Edits to an antibody Fv against a DUF2384 domain-containing protein

Target, a DUF2384 domain-containing protein from Nocardioidaceae: MPVNELAELLRPFWSEEKVCRELALAEHELRDLEAHDDILALPTSDPTPVNIYPVEQFERADGRVRVRPALQAVFRELRATDRWTVAIAALRTAAPELDDRTPLDAARDGVAPERLAAYARRLAAEWR

Starting Fv, with heavy (HC) and light (LC) chains each numbered sequentially: VH: QVQLVQSGAEVKKPGASVKLSCKASGYNFTNYHMHWVRQAPGQSLEWLGWIYPKDGNTQYSQKFQDRVTITRDTSARTSYMELSSLRSGDTAVYFCARSLSFFTPGVFEYWGKGTLVTVSS VL: DIQMTQSPDSLAVSLGERATINCKSSQSLLSSLFKRNSLAWYQQKPGQPPKVLIYWASKRHSGVPDRFSASGSGTDFTLTISSLQAADVAVYYCHQGSFSSATFGQGTKVEIK

All structures and binding effects reported here were predicted by computation, and none was measured in a laboratory.

Trial 1. HC N31K was combined with HC F103L. HC N31 had touched target A94 and hydrogen-bonded to D105 and the D100 backbone, while HC F103 had rested against target T85, I88, A89, T93 and W127. The variant's predicted affinity came out far ahead of the starting design's, and it became the reference. HC K31 formed a salt bridge with target D105, replacing one from HC K54, and HC N28 gained a backbone hydrogen bond to target D100. HC L103 kept all the phenylalanine's partners except T85. A better-placed charge or a better-fitting hydrophobic side chain could have been responsible.

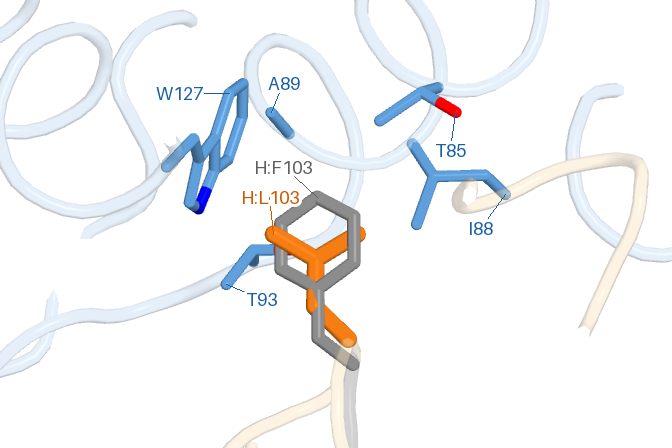
HC F103L is shown with target T85, I88, A89, T93 and W127, with the old side chain gray, the new one orange and target residues blue. Throughout, dashed lines are the polar contacts of just the one model drawn; the discussion ignores those that don't recur across predictions.

Trial 2. HC S101P was paired with LC L33M. HC S101 had grazed target T93, and LC L33 had contacted target L6 and W84, with a backbone hydrogen bond to T85. With these edits made, binding was expected to be far poorer than the reference's. No reliable complex emerged, leaving the cause open, although proline may have distorted the third HC binding loop.

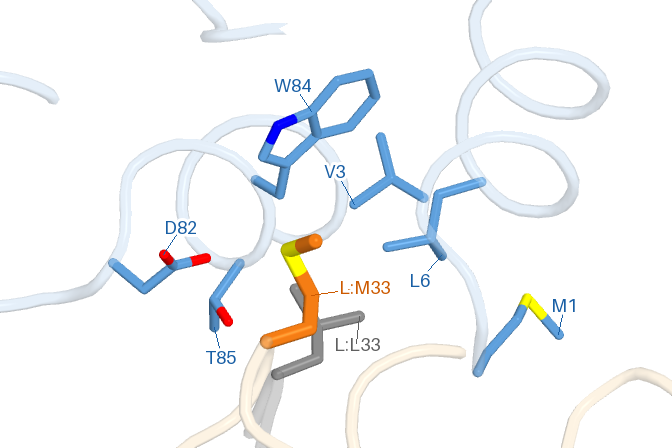
LC L33M is shown with target M1, V3, L6, D82, W84 and T85.

Trial 3. HC Y27N and HC Y32G replaced two tyrosines. The first had only brushed target D100, whereas the second had lain against A94 and D100 and hydrogen-bonded to D100. Carrying both edits, the binder was predicted to bind far worse than the reference. Its position on the target was uncertain. Losing HC Y32, the more engaged residue, seemed the likelier cause, but this was not tested alone.

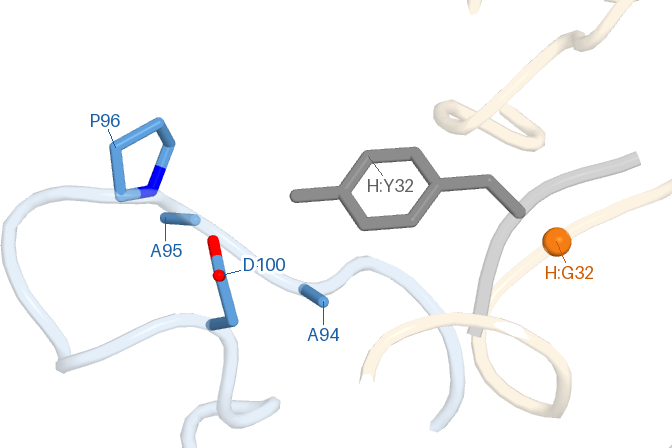
HC Y32G is shown with target A94, A95, P96 and D100.

Trial 4. HC F102L replaced a ring that had sat against target L9, I88, R92 and T93. Set against the reference, the variant's computed affinity came out far behind. The binder could no longer be placed with confidence. Since leucine is also hydrophobic, this site probably needed the size or flat shape of phenylalanine.

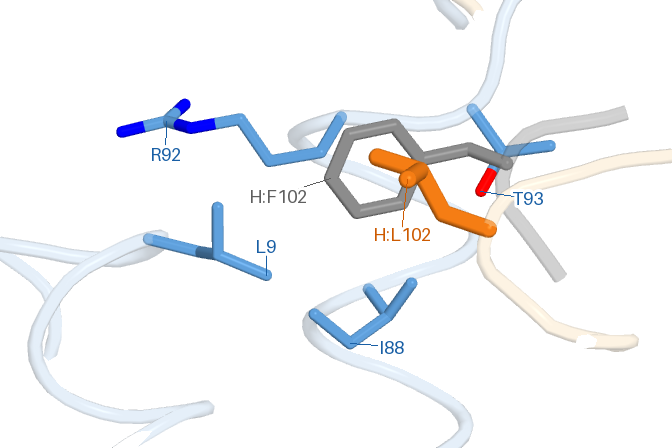
HC F102L is shown with target L9, I88, R92 and T93.

Trial 5. HC T104L was made with LC F99Y. HC T104 had no persistent target contact, and LC F99 had touched target L9. With both edits made, binding was expected to be better, and the variant became the reference. LC Y99 reached target L6 as well as L9, and HC L103 exchanged target A89 for T85. HC L104 still lacked a steady contact. The tyrosine's broader packing offered one explanation, but an indirect effect of the leucine on its loop remained possible.

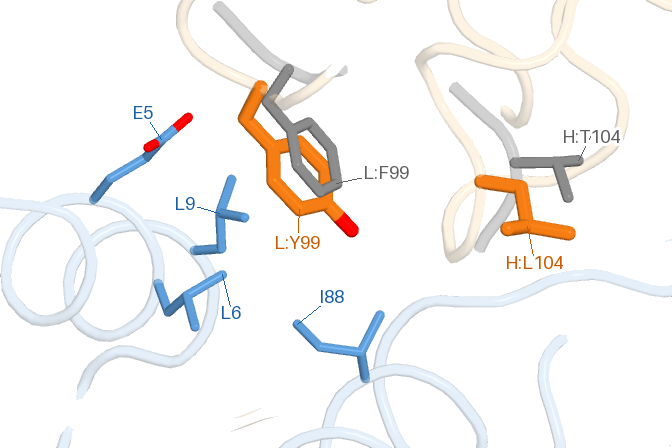
LC F99Y and HC T104L are shown with target E5, L6, L9 and I88.

Trial 6. HC K31N and LC Y99F restored two starting residues. The lysine had touched target A94 and paired with D105, and the tyrosine had contacted target L6 and L9. Carrying these edits, the binder was modelled as binding far worse than the reference. HC N31 recovered its hydrogen bonds, the salt bridge with target D105 returned to HC K54, and LC F99 touched target E5 and L9. Other binder residues lost contacts with target W84, T85 and D100. Either reversal could have contributed.

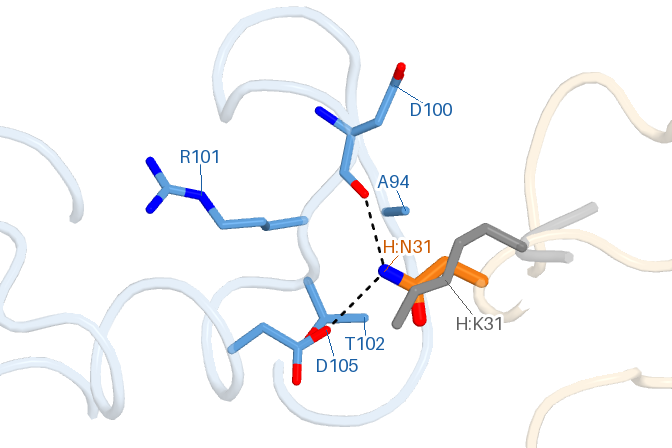
HC K31N is shown with target A94, D100, R101, T102 and D105.

Trial 7. HC F102H and HC L103Y altered neighbors that had both touched target I88 and T93. The phenylalanine had also contacted target L9 and R92, and the leucine T85 and W127. The variant's predicted affinity fell far behind the reference's. No dependable binding geometry was found. The added polar groups may have suited this largely hydrophobic patch poorly.

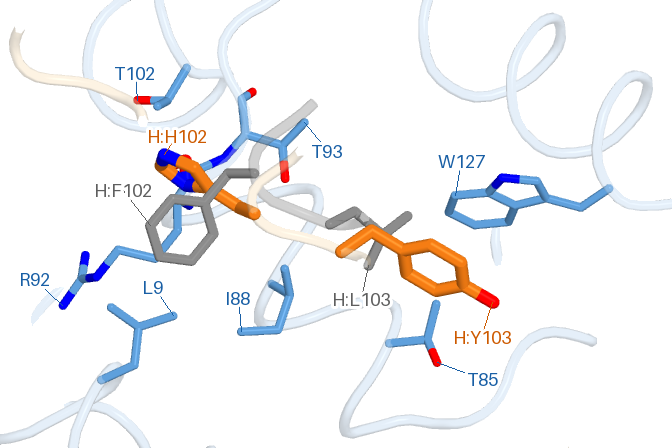
HC F102H and HC L103Y are shown with target L9, T85, I88, R92, T93, T102 and W127.

Trial 8. LC Y99S replaced the ring lying against target L6 and L9. With this edit made, binding was expected to be far poorer than the reference's. The serine only skimmed target M1 and E5, and LC F34 lost contact with target I88. A small polar side chain apparently could not cover the two leucines, and a hydroxyl alone was no substitute for the ring.

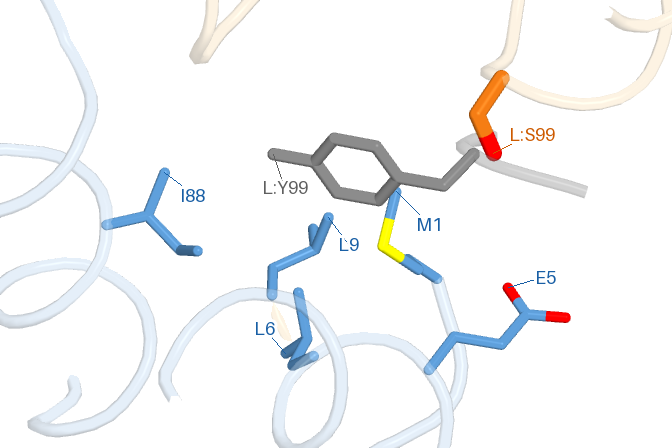
LC Y99S is shown with target M1, E5, L6, L9 and I88.

Trial 9. HC L100R changed a residue that had made no lasting target contact. Carrying it, the binder was predicted to bind better than the reference, which it replaced. HC R100 formed a salt bridge with target E126, and LC K59 shifted its hydrogen bonding from the target backbone at E126 to that at W127 and R128. The long, positive side chain probably helped by reaching an acidic group with which leucine could not pair.

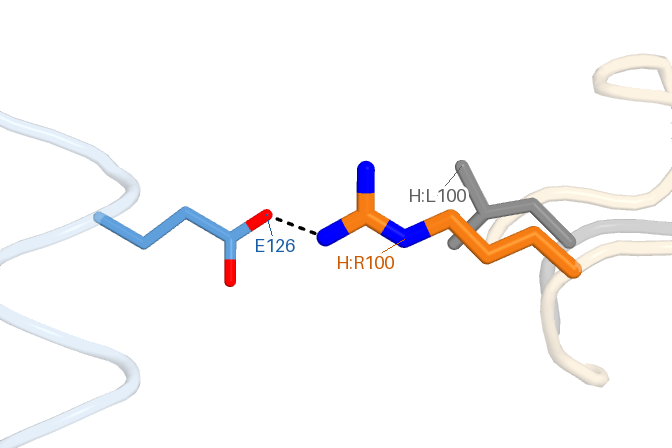
HC L100R is shown with target E126.

Trial 10. HC K31N and HC L103F reversed the first trial's edits. HC K31 had contacted target A94 and D105, and HC L103 had touched target T85, I88, T93 and W127, with a backbone hydrogen bond to T93. Against the reference, the computed affinity came out far behind. HC N31 bonded to the target D100 backbone but did not engage D105. HC F103 kept the packing partners without the backbone bond, while LC F34 lost target I88 and LC K59 lost its bonds to target W127 and R128. This agreed with the first trial, again without separating the edits.

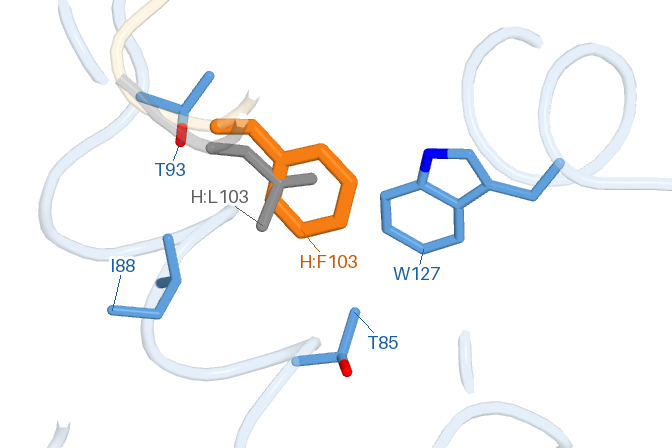
HC L103F is shown with target T85, I88, T93 and W127.

Trial 11. HC Y32F accompanied HC L103R. The tyrosine had touched target A94 and hydrogen-bonded to D100, and the leucine had lain among target T85, I88, T93 and W127. With both edits made, binding was expected to be far poorer than the reference's. The complex was too uncertain to assign contacts. Removing the tyrosine hydroxyl and placing a charge among hydrophobic residues were both plausible costs.

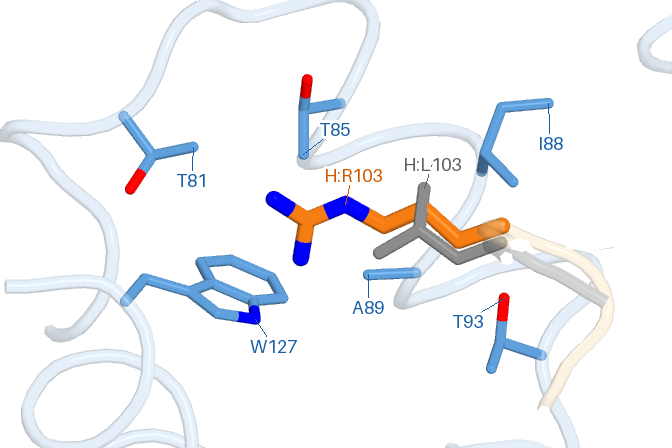
HC L103R, overlaid on the earlier design's pose, is shown with target T81, T85, I88, A89, T93 and W127.

Trial 12. HC Y32N was paired with LC S100A. HC Y32 had engaged target A94 and D100, while LC S100 had lightly touched target E5. Carrying the pair, the binder was predicted to bind far worse than the reference. No trustworthy placement resulted. Asparagine may have been too short to reproduce the tyrosine's contacts, although the LC edit could also have mattered.

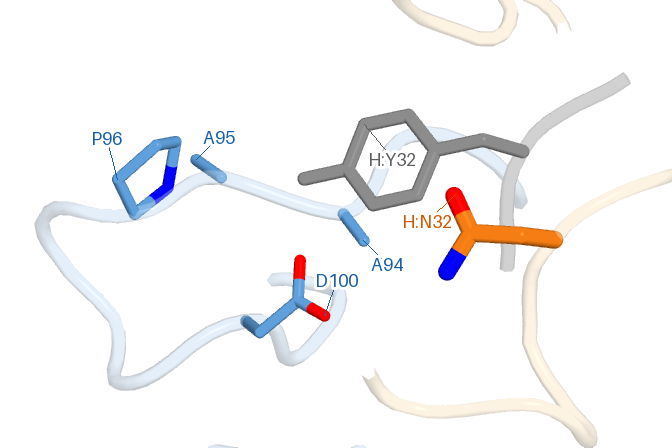
HC Y32N is shown with target A94, A95, P96 and D100.

Trial 13. HC N28G was combined with LC S98R. HC N28 had rested against target D100 and made a backbone hydrogen bond to it, whereas LC S98 had no stable contact. The variant's modelled affinity came out far behind the reference's. HC G28 kept only the backbone bond, and LC R98 found no steady partner. HC F102 also lost packing with target I88, as did HC L103 with target T93. The contacts did not reveal which edit caused these wider changes.

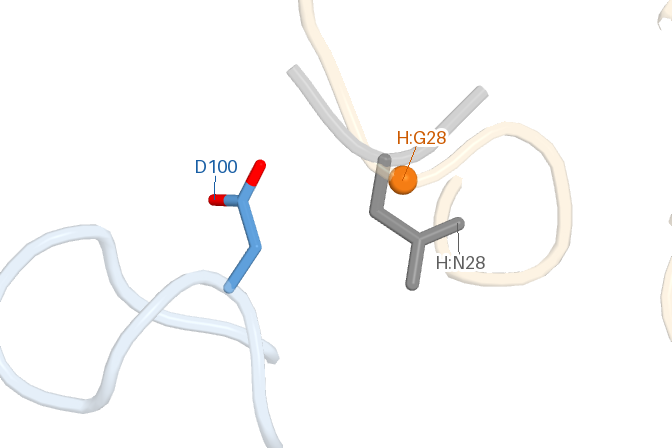
HC N28G is shown with target D100.

Trial 14. HC K31R was made with HC F102D. The lysine had contacted target A94 and D105, and the phenylalanine target L9, I88, R92 and T93. With these edits made, binding was expected to be far poorer than the reference's. The bound arrangement was unresolved. Because arginine preserved the positive charge, exchanging a hydrophobic ring for a small acid seemed the likelier cause.

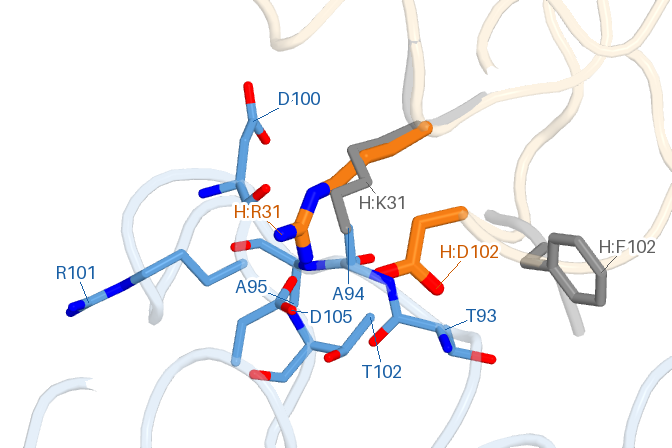
HC K31R and HC F102D, overlaid on the earlier design's pose, are shown with target T93, A94, A95, D100, R101, T102 and D105.

Trial 15. LC W56S replaced a tryptophan that had leaned on target W127. Carrying this edit, the binder was predicted to bind worse than the reference. The serine made no steady contact, HC L103 lost its hold on target T93, and LC K59 lost its bond to the target W127 backbone. New contacts of LC R36 with target W127 and LC Y99 with target M1 apparently did not make up for the missing aromatic packing.

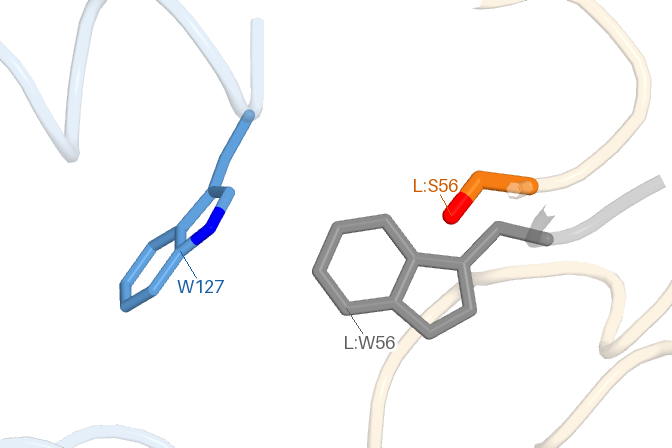
LC W56S is shown with target W127.

Trial 16. HC R100T replaced the arginine paired with target E126. Set against the reference, the variant's predicted affinity came out far behind. The threonine had no persistent contact, and HC L103 traded target T85 for A89 and lost its backbone bond to T93. Like leucine earlier, threonine could not form the salt bridge, which supported a role for that charge pair.

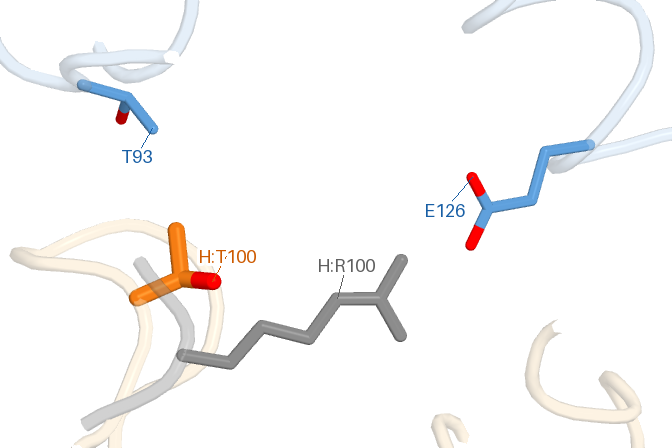
HC R100T is shown with target T93 and E126.

The best design overall came from trial 9 and was predicted to bind far better than the start, with a confidently modelled interface. It carried HC N31K, HC L100R, HC F103L, HC T104L and LC F99Y.

Final design: VH: QVQLVQSGAEVKKPGASVKLSCKASGYNFTKYHMHWVRQAPGQSLEWLGWIYPKDGNTQYSQKFQDRVTITRDTSARTSYMELSSLRSGDTAVYFCARSRSFLLPGVFEYWGKGTLVTVSS VL: DIQMTQSPDSLAVSLGERATINCKSSQSLLSSLFKRNSLAWYQQKPGQPPKVLIYWASKRHSGVPDRFSASGSGTDFTLTISSLQAADVAVYYCHQGSYSSATFGQGTKVEIK

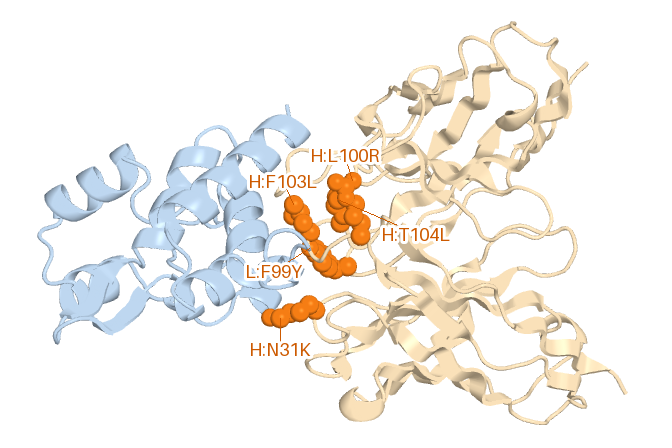
The final complex is shown with the target pale blue, the binder pale orange and side chains that differ from the start as orange spheres.

Overall, the predictions favored a hydrophobic center flanked by partners for the target's acidic residues. Single edits supported phenylalanine at HC 102 against target L9, I88, R92 and T93, an aromatic ring at LC 99 over target L6 and L9, tryptophan at LC 56 against target W127, and arginine at HC 100 opposite target E126. Paired edits pointed, less certainly, to lysine at HC 31 for target D105, tyrosine at HC 32 for target A94 and D100, and leucine at HC 103 beside target I88 and W127. The predictions disfavored shrinking the contacting rings at HC 102, LC 56 and LC 99 or removing the charge at HC 100, and suggested avoiding polar or charged side chains at HC 102 and HC 103.